# Fitting a minibinder to a glutamine amidotransferase

The starting design is a 63-residue minibinder with two helices joined by a loop. It lays its second helix along a largely hydrophobic surface of its target, a class-I glutamine amidotransferase from Gammaproteobacteria.

Target sequence: MTRNRLLLVQTGTPPTAIRQAHGDLPRWFRTLLAPWQTQLTTVRVFEDEPLPTPDNQTLAVLTGSWAMVTDRLAWSERTADWIRQAVAIDMPLFGVCYGHQLMAHALGGEVAYHPGGRESGSQTITLSPWGVDDPLLSGLPATFPAHLSHLQTVTRLPEGATVLAASSHDPHQIVRYGPHAVSTQFHPEFTAR

Starting design: MKKKKSKKEIKELLDKLKKKIDDLKKKGVSFFDGDNPYDFFAYLLYNKIRESIYYYYYYYYYF

The predicted pose of the binder on its target:
């Protein structure tokens, strides 16, 4: 399998105050991936930029957003369609926050407002037994802090999905949907407070 | 993380993650090639989790 494209699927930008305090989400990814920037393409799906047809030369990351998956916005539903196509060919996908919820939604799961309200701030993430054994997570401690800010959660997983980690408020902090499809509810783009 | 970790334990954890990140980074162009996309996802995830651990315990021990 030969890959030459890294796709950053951008699902939104933070509000101005948060952007000024924490930076823009694609900026964090671009800084981290600067050595490989010639392979990096960003698609701003929330601004109706078209996604390329999924293929096995692409690896993609779906970013967070302040949008709500349950609003079924047109760009979001088109991106869900794209996710289904990508997973059908086993194209590698990694989703965070909004992207995590959108992946679950696209693949047959359910997203809703968390009945306990917003989960925010630094929270403890605990690996499940499957998470401890997952090759992606083998380098991690069994518990670690992560920054969370979300009103919605995945309330029901797609059929066949595996929970790899949880917090006390959200049982689906890291989810594996298939060999090359994984997502996290916590934000890689936010610093701990 | 309900129990307190010592300053030494936190440093060892951060150093261990840094080594794993550096090993992944050294793979260069093969980072995206091959049958194992986990290296790229691990690189992203370990970088963020190391950052989260650093800032969580930095504020815990210095404020």

On that helix, the binder's Phe40, Phe41 and Leu44 sit among target residues such as Leu33, Leu59 and Phe94. The connecting loop lies by the target's N-terminus and Trp36, while the binder's N-terminal end and first helix reach the target stretch from Gly139 to Pro145.

All structures and binding changes here are computed predictions, with no measurement to confirm them. Each step alters the working design, meaning the best one so far.

## Along the second helix and the loops

Step 1 puts methionine in place of Lys16, which has no steady target contact, and serine in place of Asn47, which rests on target Leu32. Would this variant lose its grip?

Prediction: No, its grip stays about the same. Met16 only grazes target Gly139 and Leu140, and Ser47 meets target Trp28 and Leu32. Contacts elsewhere come and go, and the starting design stays.

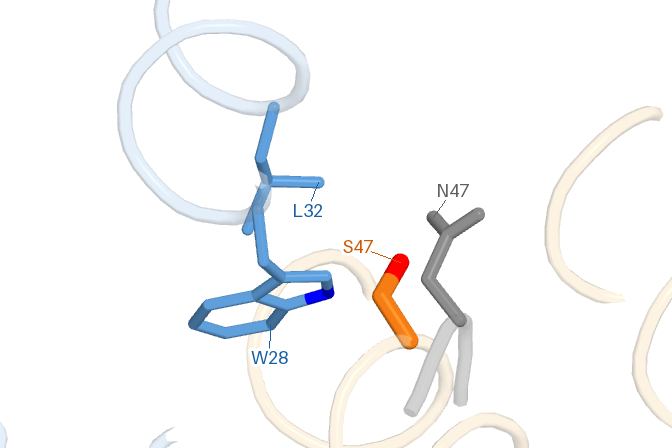
Serine in place of Asn47 beside target Trp28 and Leu32, with the old side chain gray, the new one orange and target residues blue. Here and below, any dashes link polar atoms that lie close in one sampled model; the discussion ignores those that don't recur across predictions.

Step 2 puts arginine in place of Phe41, whose ring lies against target Leu59, Pro92, Leu93 and Phe94. Does this compromise recognition of the target?

Prediction: Yes, recognition suffers. Arg41 still touches target Phe94 and hydrogen-bonds to the backbone of target His180, but leaves the ring's other partners and sits close to target Arg176. Lost hydrophobic packing and repulsion between positive charges are the likely costs. Phe41 stays.

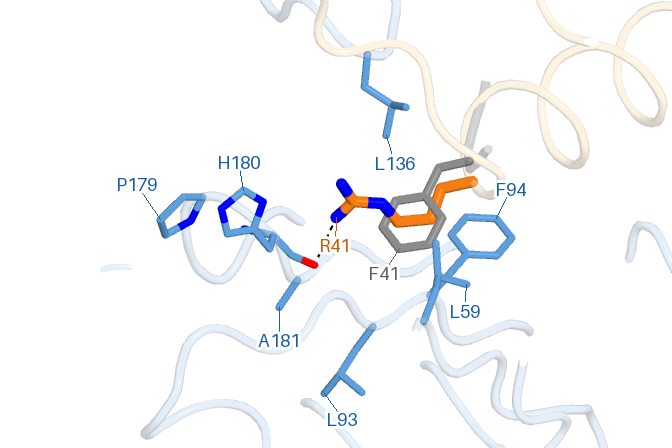
Arginine in place of Phe41, among target residues including Leu59, Leu93, Phe94 and His180.

Step 3 puts tryptophan in place of both Met1 and Pro37, and tyrosine in place of both Phe32 and Asp33. The binder's Met1 touches target Thr124 and Thr143 through Pro145, and Pro37 meets target Pro92 and His180. Phe32 lies on target Arg3, Leu6 and Trp36, and Asp33 contacts target Thr2 and Arg3. How does affinity change?

Prediction: Probably very little. Trp1 hydrogen-bonds to target Thr143 and Trp37 to target His180, but Tyr32 shifts to the target's Met1 and Thr2, and Tyr33 only brushes target Arg3. Gains and losses may cancel, and the set is not kept.

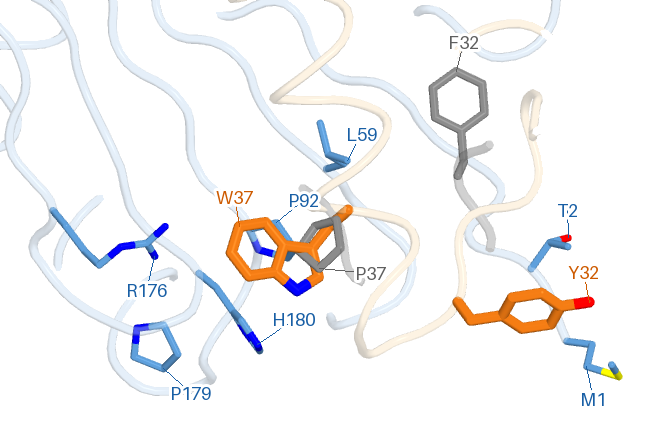
Tryptophan in place of Pro37 and tyrosine in place of Phe32, with target Met1, Thr2, Pro92 and His180.

Step 4 puts threonine in place of the binder's Met1, which lies across target Thr143 through Pro145 and bonds through its backbone to target Thr124. Does this make a weaker binder?

Prediction: No, binding is essentially unchanged. Thr1 finds no lasting partner, which suggests that the methionine's contacts contribute little. The working design stays as it is.

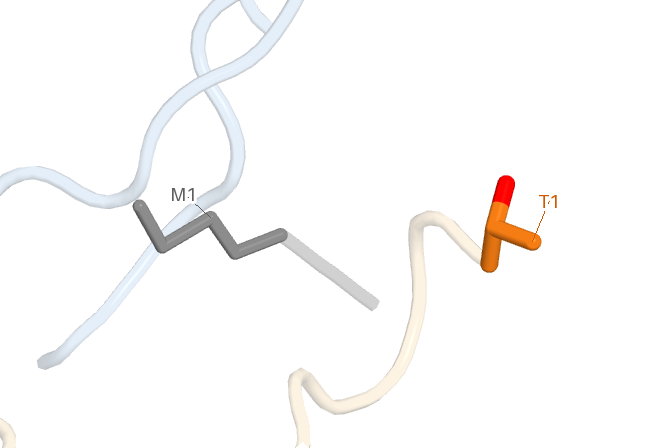
Threonine in place of Met1, with the old binder laid onto the new pose and no target residue near enough to draw.

## The middle of the second helix

Step 5 puts phenylalanine in place of Leu13, lysine in place of Phe40, asparagine in place of Phe41 and valine in place of Leu44. Leu13 touches target Pro141, while the others cover a patch that includes target Leu6, Phe29, Leu33, Leu59 and Phe94. Would this strengthen the grip?

Prediction: No, it weakens the grip greatly. The variant cannot be placed reliably on the target, so its contacts are unknown. Putting charged, polar and smaller side chains on a hydrophobic patch is the likely cause, though no single substitution can be blamed. All are discarded.

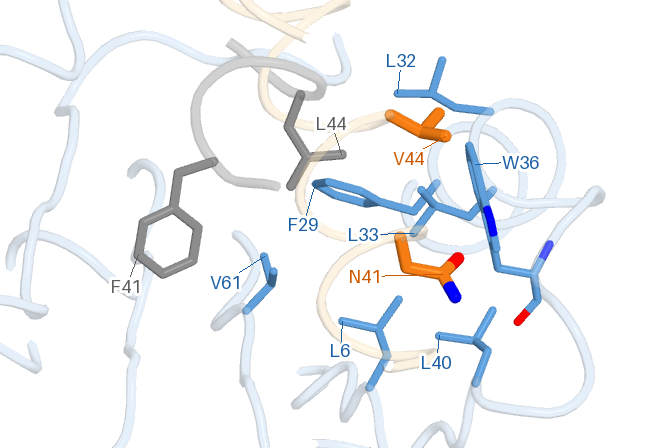
Asparagine in place of Phe41 and valine in place of Leu44, laid onto the earlier design's pose near target Phe29, Leu32 and Leu33.

Step 6 puts glutamate in place of Tyr43, which leans on target Leu32 and Trp36 and hydrogen-bonds to that leucine's backbone. Would this variant lose its grip?

Prediction: Yes, its grip loosens sharply. No trustworthy bound arrangement emerges. A carboxylate is costly to pull out of water, so it probably makes a poor substitute for a ring against these nonpolar side chains. Tyr43 stays.

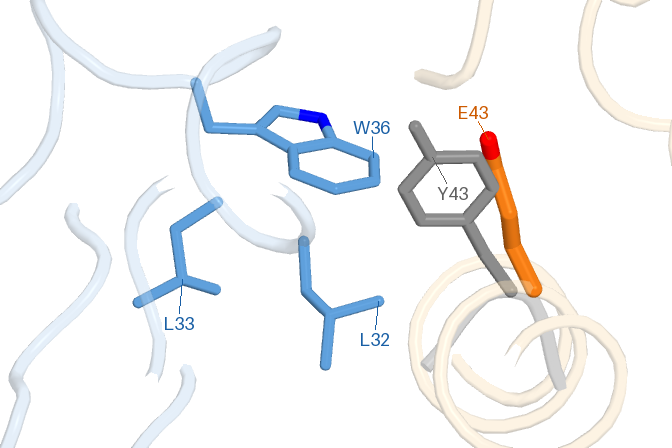
Glutamate in place of Tyr43, with target Leu32, Leu33 and Trp36.

Step 7 puts isoleucine in place of Lys48, which touches target Trp28, His187 and Pro188 and hydrogen-bonds to the backbone of target Phe190. Does this compromise recognition?

Prediction: No, recognition improves. Ile48 gives up the hydrogen bond but keeps the other partners and adds target Phe94 and Phe186. A branched, nonpolar side chain probably suits this aromatic pocket better than a charged one. Ile48 joins the working design.

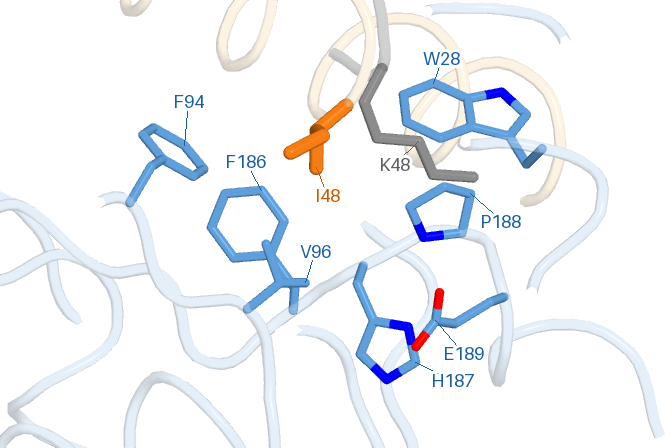
Isoleucine in place of Lys48, among target Trp28, Phe94, Phe186, His187 and Pro188.

## The connecting loop and the ends of the second helix

Step 8 puts leucine in place of Pro37, which sits at the start of the second helix against target Pro92 and His180. How does affinity change?

Prediction: It probably stays level. Leu37 keeps both partners and also reaches target Arg3, with no evident benefit. Proline's rigid ring seems dispensable here, but the working design retains it.

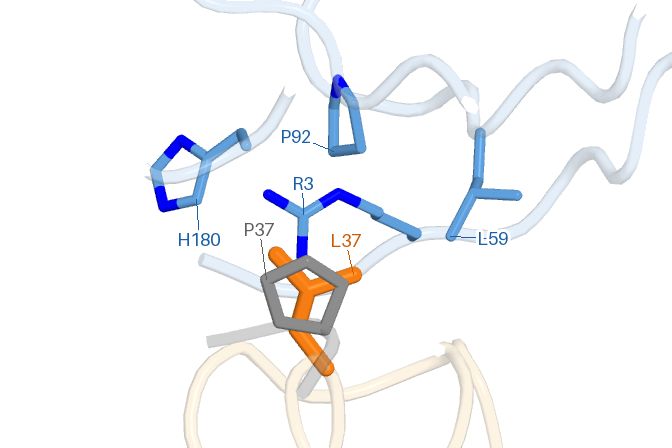
Leucine in place of Pro37, with target Arg3, Leu59, Pro92 and His180.

Step 9 puts methionine in place of Lys16, proline in place of Phe31, aspartate in place of Gly34 and asparagine in place of Ser52. Lys16 has no steady partner, while Phe31 spreads over target Arg3 through Leu6, Trp36, Gln39 and Leu59. Gly34's backbone bonds to target Arg3, and Ser52 touches target Ala146 and bonds to the backbone of target His147. Does this make a weaker binder?

Prediction: No, a stronger one. Asn52 keeps serine's contacts and adds a hydrogen bond to the backbone of target His187. Pro31 rests on target Leu6 and Trp36, and the binder's Phe32 gains target Arg5 and Leu6. Met16 skims the surface and Asp34 has no steady contact. The added bond or a stiffer loop may help, but their effects cannot be separated. All four substitutions are carried forward.

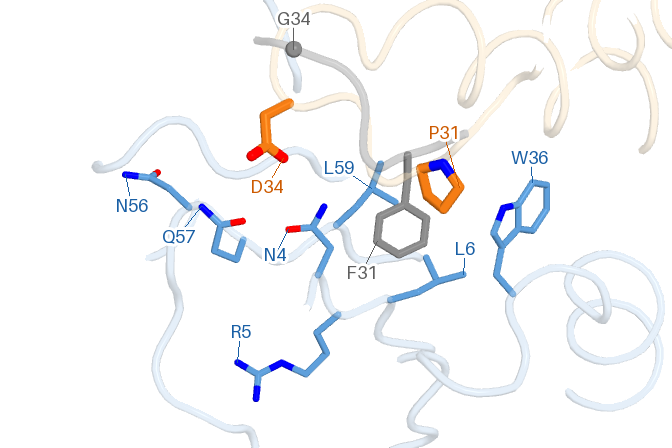
Proline in place of Phe31 and aspartate in place of Gly34, near target Asn4, Arg5, Leu6 and Trp36.

Step 10 puts valine in place of Phe32, a loop residue now touching target Asn4, Arg5, Leu6, Trp36 and Gln39. Would this strengthen the grip?

Prediction: No, binding stays roughly where it was. Val32 no longer reaches target Leu6 or Trp36, but the binder's Ser30 gains a hydrogen bond to that tryptophan, which may compensate. Phe32 stays.

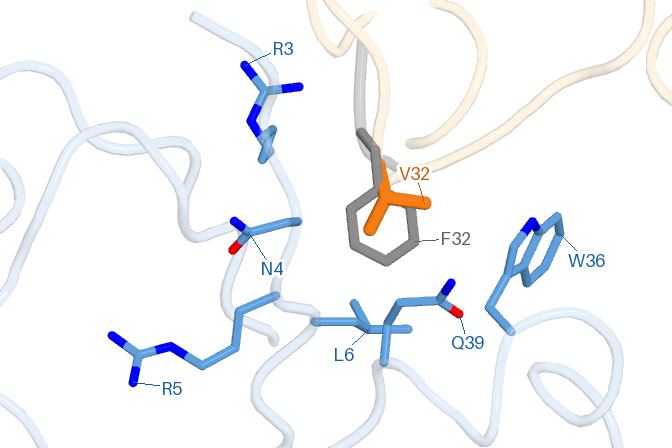
Valine in place of Phe32, with target Arg3 through Leu6, Trp36 and Gln39.

Step 11 puts methionine in place of Pro31, glutamine in place of Asp34, valine in place of Asn47 and serine in place of Tyr55. Pro31 touches target Leu6 and Trp36, and Asp34 has no steady partner. Asn47 meets target Trp28 and Leu32, and Tyr55 lies on target Glu189 and Thr191. Would this variant lose its grip?

Prediction: Yes, its grip loosens. Val47 keeps the same partners and Gln34's backbone bonds to target Arg3, but Met31 loses target Leu6 and Ser55 falls out of contact. The losses at binder positions 31 and 55 are plausible causes, though neither is isolated. The set is dropped.

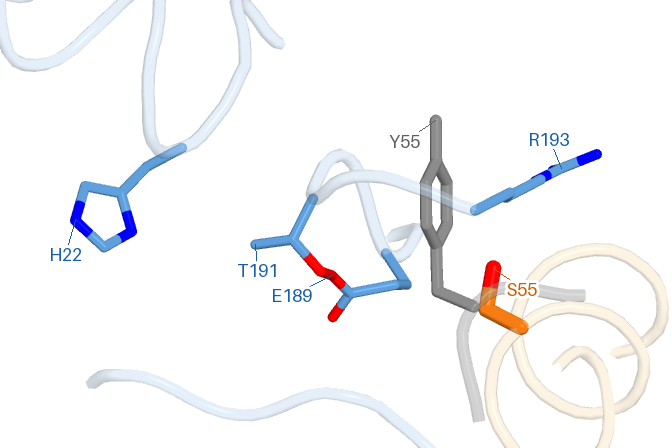
Serine in place of Tyr55, with target His22, Glu189, Thr191 and Arg193.

Step 12 puts lysine in place of Pro31, over target Leu6 and Trp36, and glutamine in place of Tyr55, against target Glu189 and Thr191. Does this compromise recognition?

Prediction: Yes, recognition is compromised. Lys31 makes no lasting contact, while Gln55 touches target Pro188 and Glu189 and bonds to the latter's backbone. Since position 55 remains engaged, suspicion leans toward the lost proline, but the tyrosine ring could matter too. Neither substitution is kept.

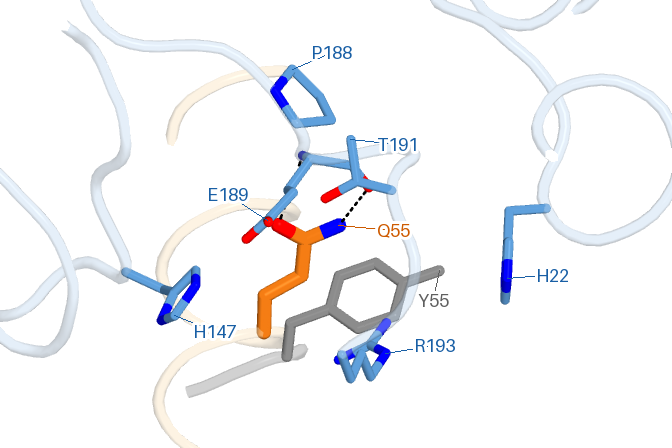
Glutamine in place of Tyr55, near target His147, Pro188, Glu189 and Thr191.

## Facing the target's Trp28, Leu32 and Trp36

Step 13 puts serine in place of Asn47, this time alone, where the asparagine touches target Trp28 and Leu32. How does affinity change?

Prediction: Probably hardly at all. Ser47 reaches the same residues, suggesting that the amide is unnecessary. The working design is unchanged.

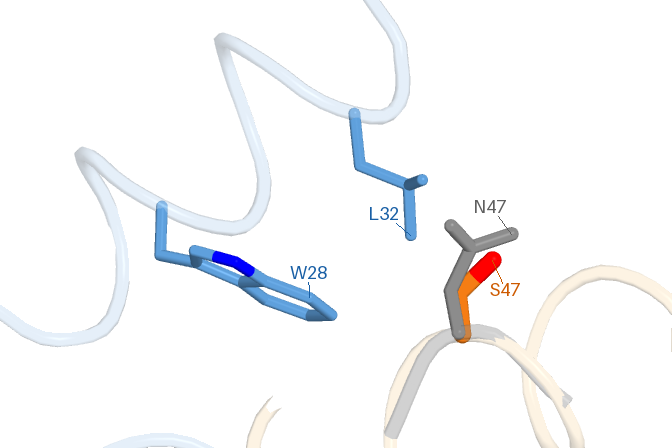
Serine in place of Asn47, next to target Trp28 and Leu32.

Step 14 puts phenylalanine in place of Tyr43, which rests on target Leu32 and Trp36. Does removing the hydroxyl make a weaker binder?

Prediction: No, binding is about the same. Phe43 holds both contacts. Taken with the glutamate in step 6, this suggests that the ring is the useful part of the tyrosine. Tyr43 stays.

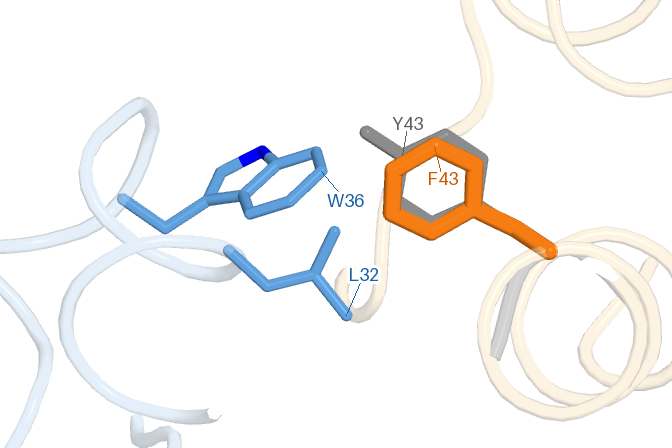
Phenylalanine in place of Tyr43, beside target Leu32 and Trp36.

Step 15 puts methionine in place of Asn47, the neighbor of target Trp28 and Leu32. Would this strengthen the grip?

Prediction: No, binding remains about level. Met47 meets the same pair and is not adopted. Unlike Ile48, it finds no additional partners, which may be why extra hydrophobicity earns nothing here.

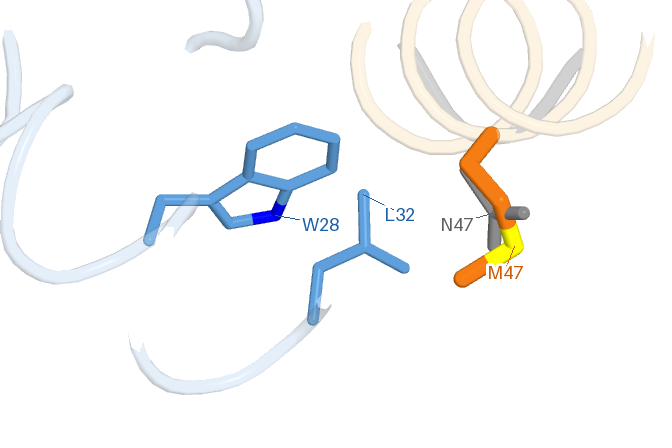
Methionine in place of Asn47, with target Trp28 and Leu32.

Step 16 puts leucine in place of Phe40, which nestles among target Leu6, Leu33, Trp36 and Leu59. Would this variant lose its grip?

Prediction: Yes, its grip loosens. Leu40 keeps target Trp36 and Leu59 but loses target Leu6 and Leu33. Being hydrophobic is apparently not enough, as the site seems to need the reach of the ring. Phe40 stays.

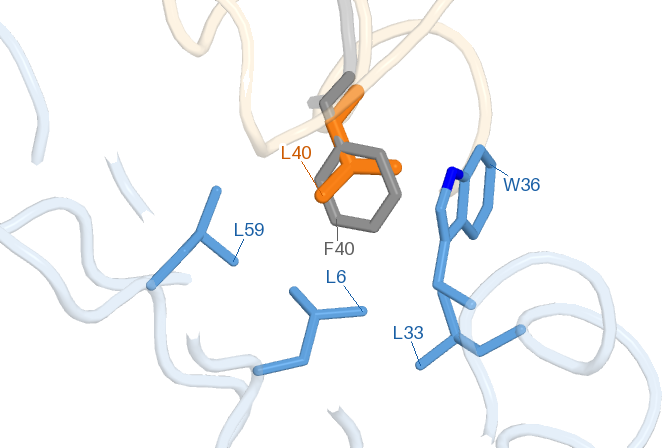
Leucine in place of Phe40, among target Leu6, Leu33, Trp36 and Leu59.

## The binder's N-terminal loop and first helix

Step 17 puts phenylalanine in place of Lys5, which hydrogen-bonds to target Thr143, and methionine in place of Leu13, which touches target Pro141. Does this compromise recognition?

Prediction: No, recognition improves. Phe5 lies across target Thr124, Thr143, Phe144 and Pro145, while Met13 keeps target Pro141 and adds target Phe144. The binder's Ile10 also settles on target Pro145. Broader nonpolar coverage probably explains the gain, though neither substitution can be credited alone. Both are kept.

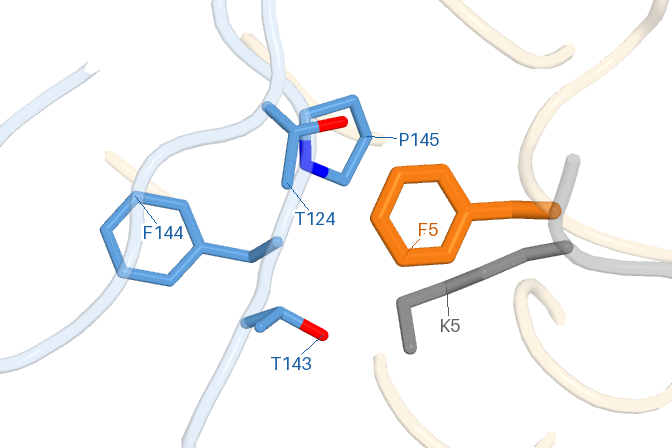
Phenylalanine in place of Lys5, with target Thr124, Thr143, Phe144 and Pro145.

## The whole interface

The best design combines steps 7, 9 and 17, carrying Phe5, Met13, Met16, Pro31, Asp34, Ile48 and Asn52. It is predicted to bind far better than the start. Its interface is modelled with confidence, and Asp34 now forms a salt bridge with target Arg3.

Final design: MKKKFSKKEIKEMLDMLKKKIDDLKKKGVSPFDDDNPYDFFAYLLYNIIRENIYYYYYYYYYF

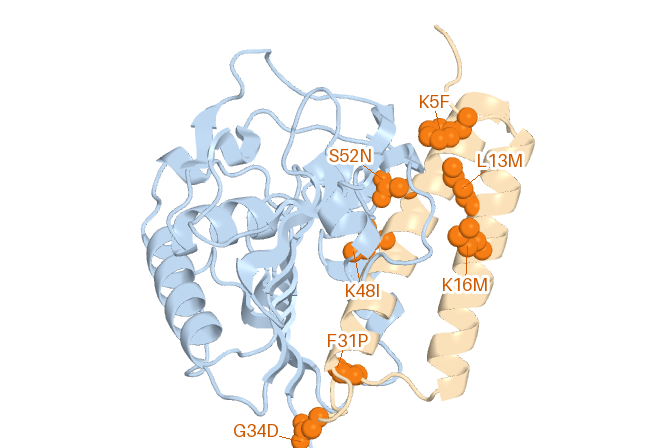
The final complex, with the target pale blue, the binder pale orange and side chains that differ from the start as orange spheres.

Above all, the predictions favor a hydrophobic face on the binder's second helix. That means phenylalanine at 40 and 41, an aromatic ring at 43, and a nonpolar side chain such as isoleucine at 48, reaching target Phe94 and Phe186.

Around that core, they favor features that arrive in combination: phenylalanine at binder position 5 with methionine at 13, near target Phe144, and proline at 31 in a set that includes a hydrogen-bonding asparagine at 52. Binder positions 1, 32, 37 and 47 tolerate the alternatives tried, without predicted gain.

The changes to avoid, by these predictions, are arginine at 41, glutamate at 43, shrinking Phe40 to leucine, replacing Pro31 and Tyr55 together, and making the hydrophobic core polar.